A nanobody against Puccinia thioredoxin, one replacement at a time

The target is thioredoxin from the fungus Puccinia: MRYNGLQQAFPSVSLENKPIVIEFWAAWCASCKHIGPTFEGLSDQWSHKLTFVLVDVDDKAFGFEFSRGHGVRAMPTFQIIVDGVKVSELVGADQEKLVRWLLDCFRV
The starting binder is a nanobody, with both chains numbered sequentially: QVQLQESGGGLVQAGGSLRLSCAASGSSGIIRIMGWYRQAPGKQREFVAISYKDDTKYAGSVKGRFTISRDNAKNTVYLQMNSLEPEDTAVYYCNVIYNFDRYWGQGTQVTVSA

Predicted structure:
Amino acid sequence: MRYNGLQQAFPSVSLENKPIVIEFWAAWCASCKHIGPTFEGLSDQWSHKLTFVLVDVDDKAFGFEFSRGHGVRAMPTFQIIVDGVKVSELVGADQEKLVRWLLDCFRV
Amino acid sequence: QVQLQESGGGLVQAGGSLRLSCAASGSSGIIRIMGWYRQAPGKQREFVAISYKDDTKYAGSVKGRFTISRDNAKNTVYLQMNSLEPEDTAVYYCNVIYNFDRYWGQGTQVTVSA
């Protein structure tokens, strides 16, 4: 995975912080594997404006507690975080929905 | 490209109210993410409130006292500040995210006297 776990670096408020897009996933989740290329493609296209993060919900050191704290109940779940505040969430592995959801949040 | 015009700041006694406004221009559509931040002397700029569509979120220190609202037809965001306290004294900044970029207003001074 390009990014493994958002460490405790959900930062204090900073004027320079990019919005964060999180995918919560699990190794046993077939839908997560299906949507993986789409999420990676969005990261390749938008990483200069957004920070893309993968969180393994079964990771006992960090991801399990983090995902529960974020209210994750199904895989995959995607969240947009702006300055530490969850502004939007999408559940499911629909490629077109994921792309539209991300773009609609930031208004092009 | 997006320009933000803030207004509504001023001097008020503790317990009082103020309403801030921030009008956005130069966008080709509705701005989805609009918010308010503040910076007190000697401190870092901090989050106050954010609006995304019909959803709102607040810093813990202002919950129940401040209300963010918006008028999408005017691309304008408001901050109603009630029960003001001296620790609310700060420059208040409007912030929007549009086309993945952040835009900031010039700031408006709010001063709450004891």
């Amino acid at each position: 995975m390009r990014y493994n776990g958002l460490q405790q670096a959900f930062p204090s408020v900073s004027l320079e912080n990019k919005p964060i897009v999180i995918e919560f996933w699990a190794a046993w989740c077939a839908s997560c594997k299906h949507i993986g290329p789409t999420f990676e493609g969005l990261s390749d296209q938008w990483s200069h404006k957004l920070t893309f993060v993968l969180v393994d919900v079964d990771d006992k050191a960090f991801g399990f507690e983090f995902s529960r704290g974020h209210g994750v109940r199904a895989m995959p779940t995607f969240q947009i975080i702006v300055d530490g505040v969850k502004v939007s969430e999408l559940v499911g592995a629909d490629q077109e929905k994921l792309v539209r959801w991300l773009l609609d949040c930031f208004r092009v | 490209q997006v320009q933000l015009q803030e207004s509504g700041g001023g001097l008020v006694q503790a317990g009082g109210s103020l309403r801030l406004s921030c009008a956005a221009s130069g966008s080709s559509g509705i701005i989805r993410i609009m918010g308010w931040y503040r910076q007190a002397p000697g401190k870092q700029r901090e989050f106050v409130a954010i609006s995304y569509k019909d959803d709102t979120k607040y810093a813990g220190s202002v919950k129940g006292r401040f209300t963010i609202s918006r008028d999408n037809a005017k691309n304008t965001v408001y901050l109603q500040m009630n029960s003001l306290e001296p620790e609310d004294t700060a420059v208040y900044y409007c912030n929007v995210i549009y086309n993945f970029d952040r835009y900031w207003g010039q700031g408006t001074q709010v001063t709450v006297s004891a």
The structures and binding effects described here are all computed, not measured, and any of them could be wrong.

The variant I30Y/F100Q changes two binder loops. Ile30, in CDR1, only grazes the target's Arg107, while Phe100, in CDR3, packs against the target's Trp46, Lys49, Leu50, Leu103 and Phe106. The predicted consequence for complex formation is a large loss, so the parent sequence stays as it was. In the model Tyr30 finds no lasting contact, and Gln100 keeps Trp46, Lys49 and Phe106 but gives up both leucines. A polar side chain probably suits this greasy pocket poorly, though the pair doesn't separate the two effects.

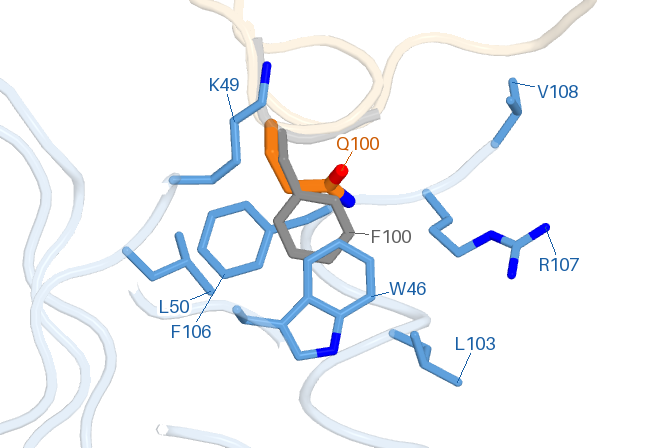
Close-up of F100Q, with the old side chain in gray, the new one in orange and target residues including Trp46, Leu103 and Phe106 in blue. Each close-up shows one of several predicted models, with close polar atoms joined by dashes; a bond that most other predictions lack is treated as absent in the text.

F100I/R102P works entirely within CDR3. Phe100 fills the pocket just described, and Arg102 forms a salt bridge with the target's Asp83. What the pair produces, where the target is concerned, is much weaker predicted binding, and the parent sequence stands. The model can't place this variant reliably, so there are no new contacts to read. Isoleucine lacks an aromatic ring and proline lacks a charge, and either loss could contribute.

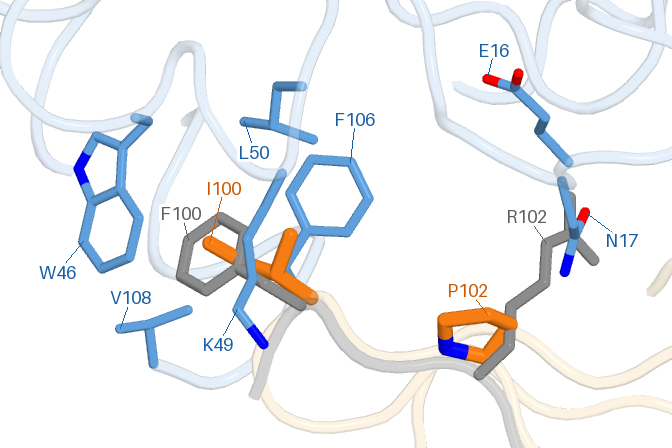
Close-up of F100I and R102P, with target residues including Asn17, Trp46, Lys49 and Phe106.

I30L/Y98T again pairs CDR1 with CDR3. In the parent sequence Ile30 brushes the target's Arg107 and Tyr98 brushes its Phe106. Introduce both replacements and you get no predicted shift in binding; the parent sequence is kept. Leu30 now grazes Val108, and Thr98 grazes Phe106 and Val108. Since both original side chains sit at the edge of the contact, there is probably little here to lose.

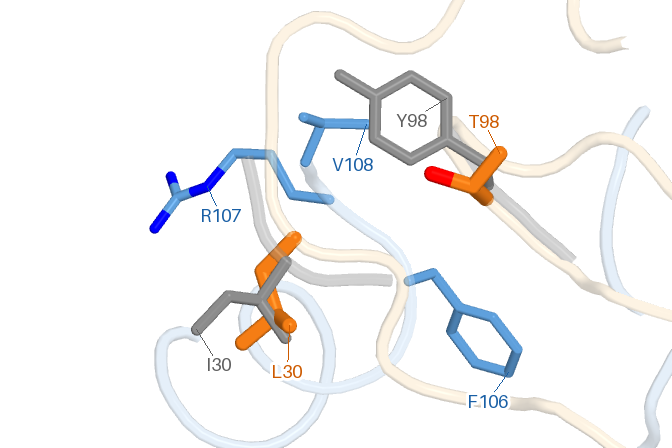
Close-up of Y98T and I30L beside the target's Phe106, Arg107 and Val108.

K53E/F100D puts an acid at each of two positions. Lys53, in CDR2, forms a salt bridge with the target's Asp104, and Phe100 sits in its hydrophobic pocket. Under this pair, the predicted affinity moves sharply downward, and neither replacement is carried forward. The complex has no dependable model, so the contacts can't explain the result directly. Glu53 would bring a negative charge towards Asp104, and Asp100 would bring one into a greasy pocket; both are plausible penalties, and the pair can't rank them.

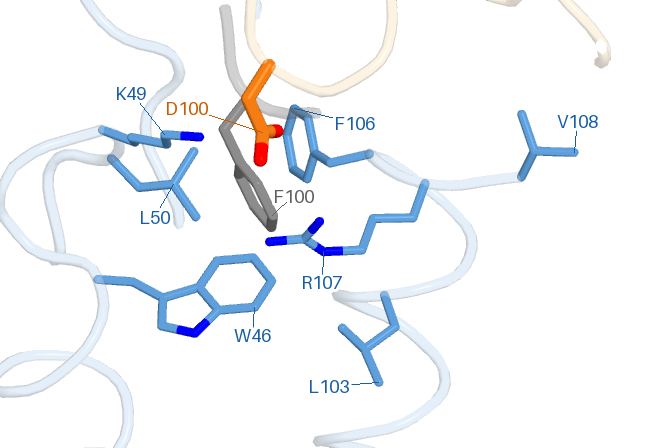
Close-up of F100D, with the target's Trp46, Lys49, Leu50, Leu103 and Phe106 among the residues drawn.

Y52F removes a single hydroxyl from CDR2. Tyr52 lies against the target's Val87, Ser88 and Cys105. When binding to the target is examined for this variant, the predicted result is parity with the parent sequence, which remains in place. Phe52 rests on the same three residues. The aromatic ring probably does the work here, with the hydroxyl adding little.

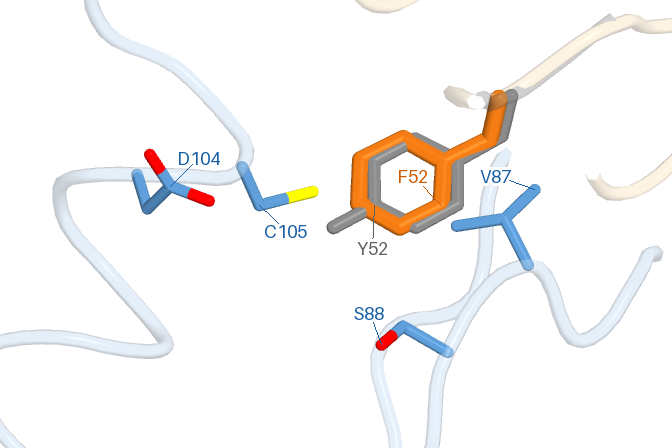
Close-up of Y52F, with the target's Val87, Ser88, Asp104 and Cys105.

R32P replaces a charged CDR1 side chain with a small, neutral one. Arg32 forms a salt bridge with the target's Asp104 and packs on Cys105, but it also lies close to Arg107, which carries the same charge. The predicted consequence for complex formation is no real difference, and the parent sequence is unchanged. Pro32 retains only the Cys105 contact. Losing the attraction to Asp104 may be offset by losing the repulsion from Arg107.

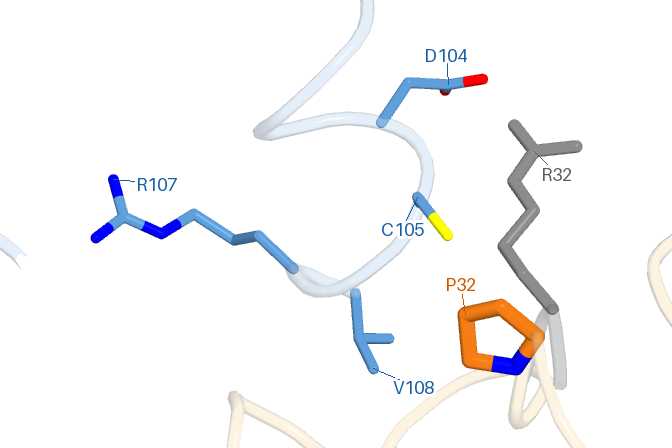
Close-up of R32P, with the target's Asp104, Cys105, Arg107 and Val108.

R102G tests the CDR3 arginine alone. Arg102 makes a salt bridge with the target's Asp83, and glycine has no side chain with which to replace it. What R102G produces, where the target is concerned, is weaker predicted binding, a plain loss, and Arg102 stays. Gly102 makes no lasting contact with the target. The likeliest reason is the missing charge pair with Asp83.

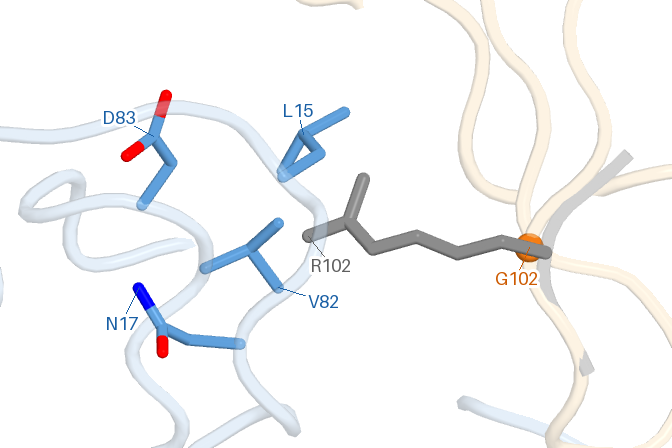
Close-up of R102G, with the target's Leu15, Asn17, Val82 and Asp83.

I33T exchanges a greasy CDR1 side chain for a more polar one. Ile33 packs against the target's Cys105 and Phe106. Introduce threonine and the model gives a plain decline in binding, so Ile33 is retained. Thr33 merely grazes Cys105 and no longer reaches Phe106. The hydrophobic surface lost here is probably what costs affinity.

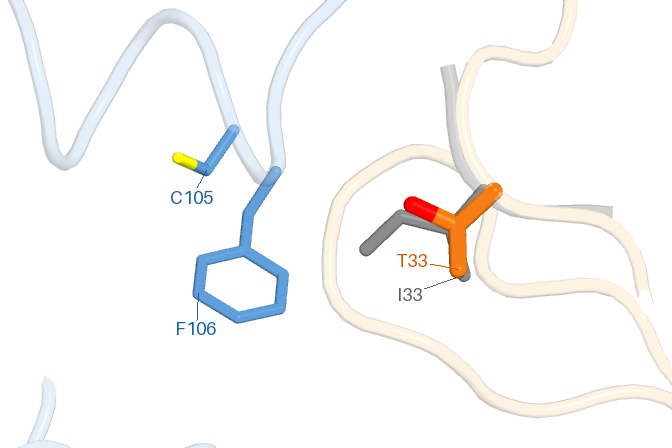
Close-up of I33T beside the target's Cys105 and Phe106.

K57Q/F100Q joins a CDR2 replacement to one in CDR3. Lys57 packs on the target's Val85 and its side chain hydrogen-bonds to the backbone of Lys86; Phe100 occupies the pocket around Trp46 and Phe106. Under this pair, the predicted affinity falls steeply, and the parent sequence holds. No trustworthy arrangement of the complex emerges. Glutamine at 100 has now accompanied a large loss with two different partners, which points towards the need for an aromatic there without isolating it.

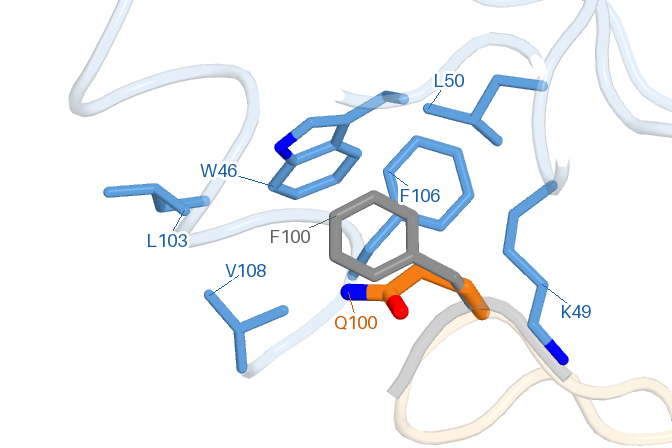
Close-up of F100Q, with the target's Trp46, Lys49, Leu50, Leu103, Phe106 and Val108.

G29R/K53L adds a charge in CDR1 and removes one in CDR2. Gly29 has no lasting contact with the target, whereas Lys53 forms its salt bridge with Asp104. When binding is examined for this variant, the predicted result is a clear gain over the parent sequence, so both replacements are carried forward. Arg29 packs on the target's Arg107 and its side chain hydrogen-bonds to the backbone of Arg107 and Val108, despite the like charge nearby. Leu53 touches nothing lasting, and Arg32 loses its salt bridge with Asp104. The new Arg29 contacts are the likelier source of the gain, but the pair leaves that unproven.

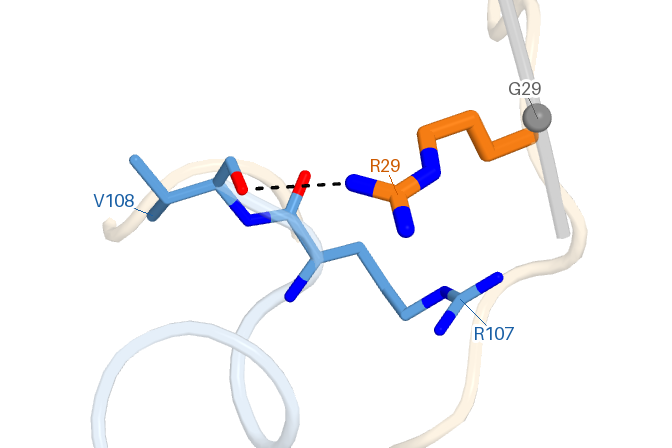
Close-up of G29R beside the target's Arg107 and Val108.

R29G/I97L starts from this new parent sequence. Arg29 makes the contacts just described, and Ile97, in CDR3, packs on the target's Val82 and Phe106. The predicted consequence for complex formation is a plain loss, and both original residues remain. Gly29 only skims Val108, while Leu97 packs on Pro19 and Val82 but no longer on Phe106. Losing the hydrogen bonds of Arg29 probably hurts, though the leucine may share the blame.

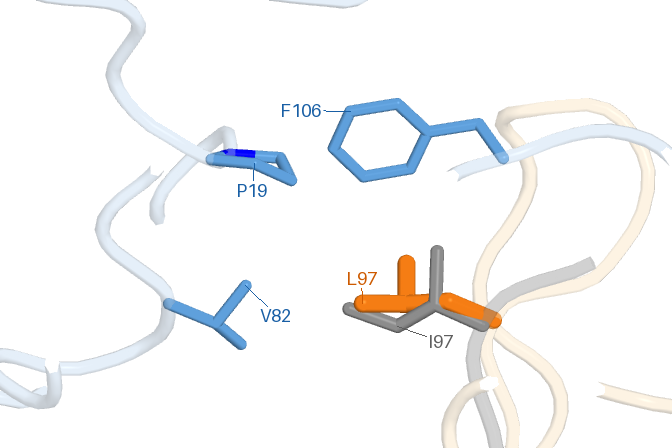
Close-up of I97L, with the target's Pro19, Val82 and Phe106.

R32Y returns to CDR1. In the current parent sequence, the side chain of Arg32 hydrogen-bonds to the backbone of the target's Asp104 and packs on Arg107, a neighbor of like charge. What R32Y produces, where the target is concerned, is tighter predicted binding, a clear improvement, and Tyr32 joins the parent sequence. It packs on Asp104, Cys105 and Arg107 and hydrogen-bonds to Arg107. A neutral aromatic probably suits this spot better than a second positive charge.

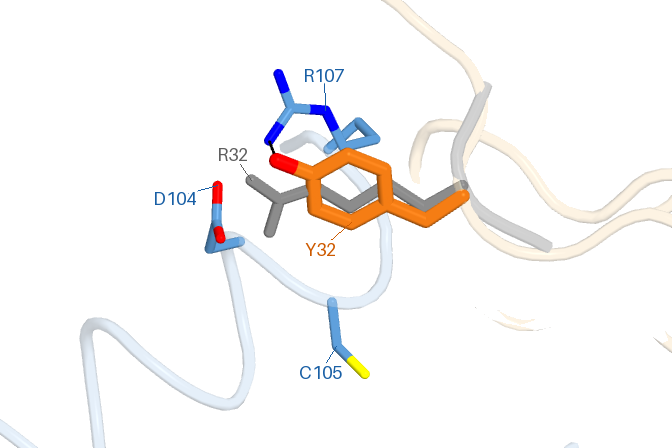
Close-up of R32Y, with the target's Asp104, Cys105 and Arg107.

I33V trims the CDR1 isoleucine slightly. Ile33 now packs on the target's Phe106. Introduce valine and you get a plain predicted decline in binding, so Ile33 stays. Val33 still packs on Phe106, so the list of contacts doesn't account for the drop. Valine is a little smaller, and a less complete fill is a reasonable guess.

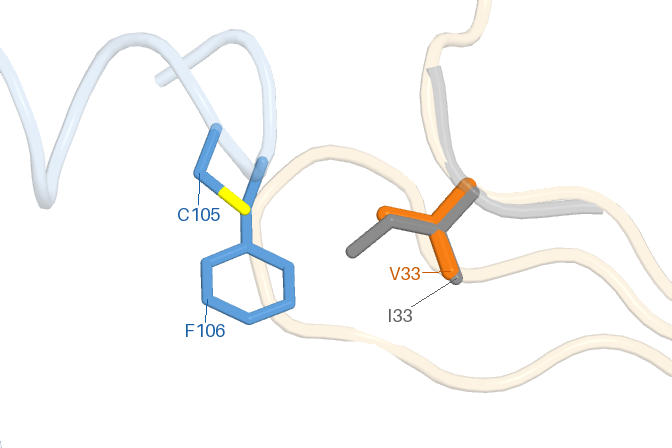
Close-up of I33V beside the target's Cys105 and Phe106.

R29K/Y32F makes two conservative replacements in CDR1. Arg29 packs on the target's Arg107 and hydrogen-bonds to the backbone of Arg107 and Val108; Tyr32 packs on Asp104, Cys105 and Arg107, with a hydrogen bond to Arg107. Under this pair, the predicted affinity doesn't move, and the parent sequence is kept. Lys29 keeps the packing and the bond to Val108's backbone, and Phe32 keeps all the packing. Charge at 29 and an aromatic ring at 32 are both preserved, which may be why little changes.

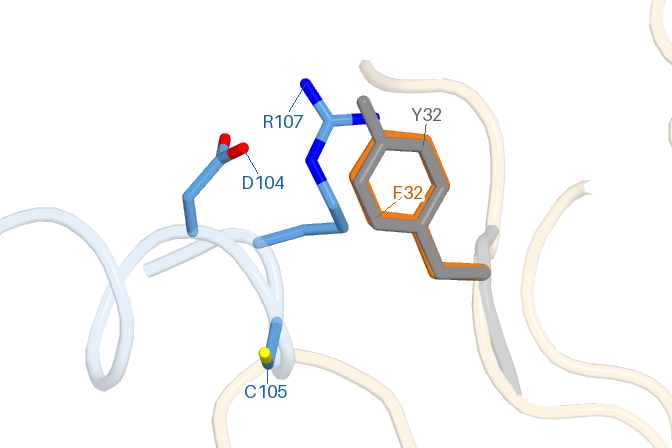
Close-up of Y32F, with the target's Asp104, Cys105 and Arg107.

Y32P removes the ring at that same CDR1 position, where Tyr32 has the contacts just listed. When binding is examined for this variant, the predicted result is a large loss relative to the parent sequence, so Tyr32 remains. Pro32 packs only on the target's Arg107, and Arg29 loses its hydrogen bond to the backbone of Val108. Without an aromatic, this edge of the interface probably has too little contact surface.

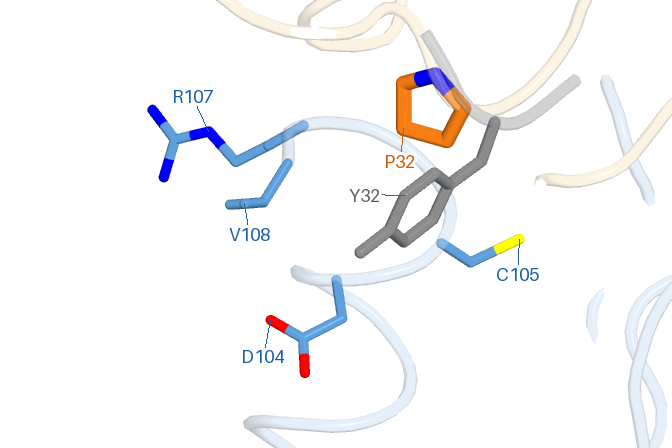
Close-up of Y32P, with the target's Asp104, Cys105, Arg107 and Val108.

Y52N puts a small polar side chain in CDR2 where Tyr52 packs on the target's Val87, Ser88 and Cys105. The predicted consequence for complex formation is a large loss, and the parent sequence stands. Asn52 gains a hydrogen bond to the backbone of Val87 but loses the packing. Nearby, Arg29 drops its backbone hydrogen bonds and Tyr32 comes away from Asp104. One polar contact probably can't repay the loss of an aromatic ring.

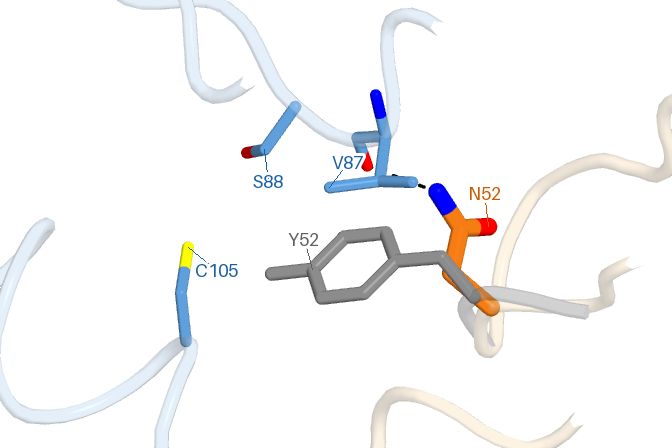
Close-up of Y52N, with the target's Val87, Ser88 and Cys105.

R29F/Y32D trades a positive charge for a ring at 29 and a ring for a negative charge at 32. The parent residues make the CDR1 contacts with Asp104, Cys105, Arg107 and Val108 already described. What the pair produces, where the target is concerned, is much weaker predicted binding, and neither replacement is kept. Phe29 has no lasting contact. Asp32 does form a salt bridge with the target's Arg107, but that probably doesn't make up for the lost packing and hydrogen bonds.

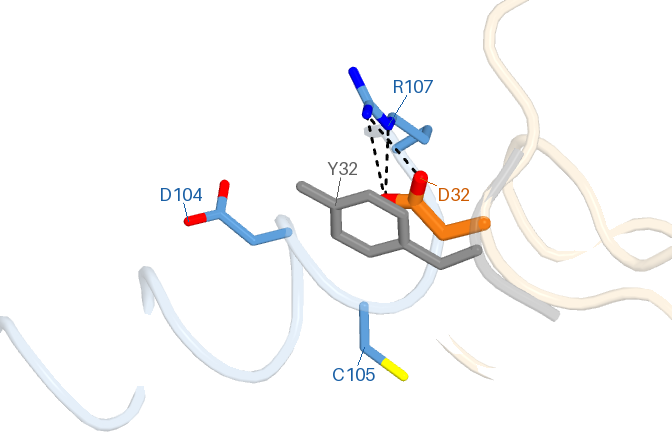
Close-up of Y32D, with the target's Asp104, Cys105 and Arg107.

Y98R/F100Y alters two CDR3 positions. Tyr98 now packs on the target's Arg107, and Phe100 packs on Trp46, Lys49, Leu50, Leu103, Phe106 and Val108. Introduce both replacements and the model gives a steep decline in binding; the parent sequence is retained. The complex can't be modelled with any assurance. Arg98 would bring a like charge towards Arg107, and Tyr100 would carry a hydroxyl into a hydrophobic pocket, but the pair doesn't show which matters more.

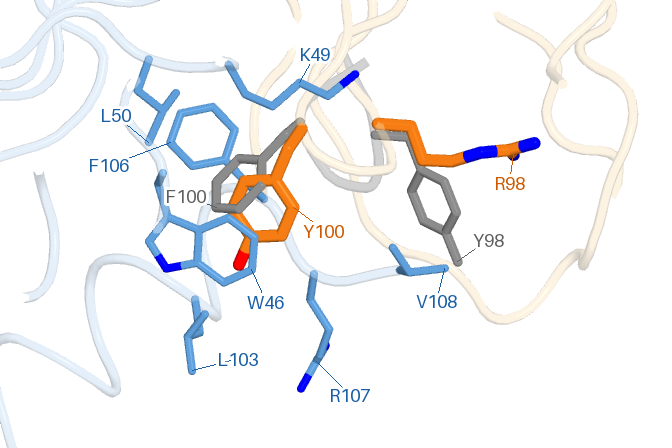
Close-up of F100Y and Y98R, with target residues including Trp46, Leu103, Phe106 and Arg107.

The best design overall is the parent sequence as it now stands, the starting nanobody with G29R, R32Y and K53L. Its predicted improvement over the start is large, and its interface is modelled with confidence.

The final sequence is: QVQLQESGGGLVQAGGSLRLSCAASGSSRIIYIMGWYRQAPGKQREFVAISYLDDTKYAGSVKGRFTISRDNAKNTVYLQMNSLEPEDTAVYYCNVIYNFDRYWGQGTQVTVSA

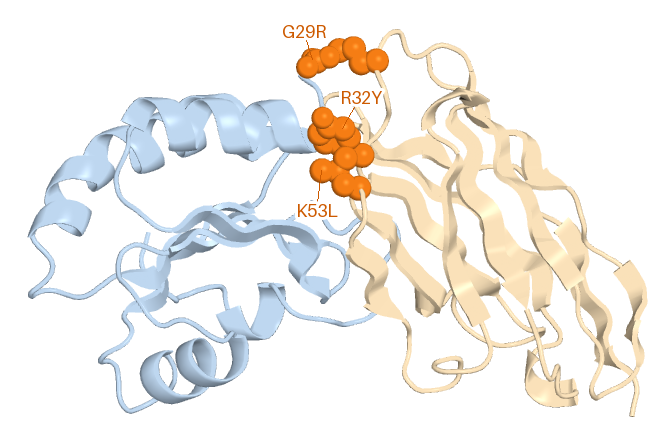
The whole final complex, with the target in pale blue, the binder in pale orange and the side chains that differ from the start as orange spheres.

What this target wants, as far as the predictions go, is a hydrophobic core with well-chosen polar contacts around it. At position 100 they favor phenylalanine, set among Trp46, Leu50, Leu103 and Phe106. Glutamine, isoleucine, aspartate and tyrosine all accompany large losses, though always alongside a second replacement. Position 33 favors isoleucine, since both threonine and valine cost affinity on their own. Position 52 needs an aromatic ring: phenylalanine serves as well as tyrosine, and asparagine does badly.

Near Arg107, position 32 favors a neutral aromatic. Tyrosine beats arginine, and proline is harmful once tyrosine is in place. Position 29 appears to favor a long, positively charged side chain that can reach the backbone of Arg107 and Val108, though each test there came with another change. At position 102, arginine's charge pairs with Asp83, and glycine loses it at a cost.

Other positions are less settled. Leucine at 53 is tolerated in a better design, so the lysine's salt bridge seems dispensable, while Ile97 and Lys57 were changed only in company. The predictions advise against polar or acidic groups in the Phe100 pocket, and against giving up an aromatic ring for a single hydrogen bond or salt bridge.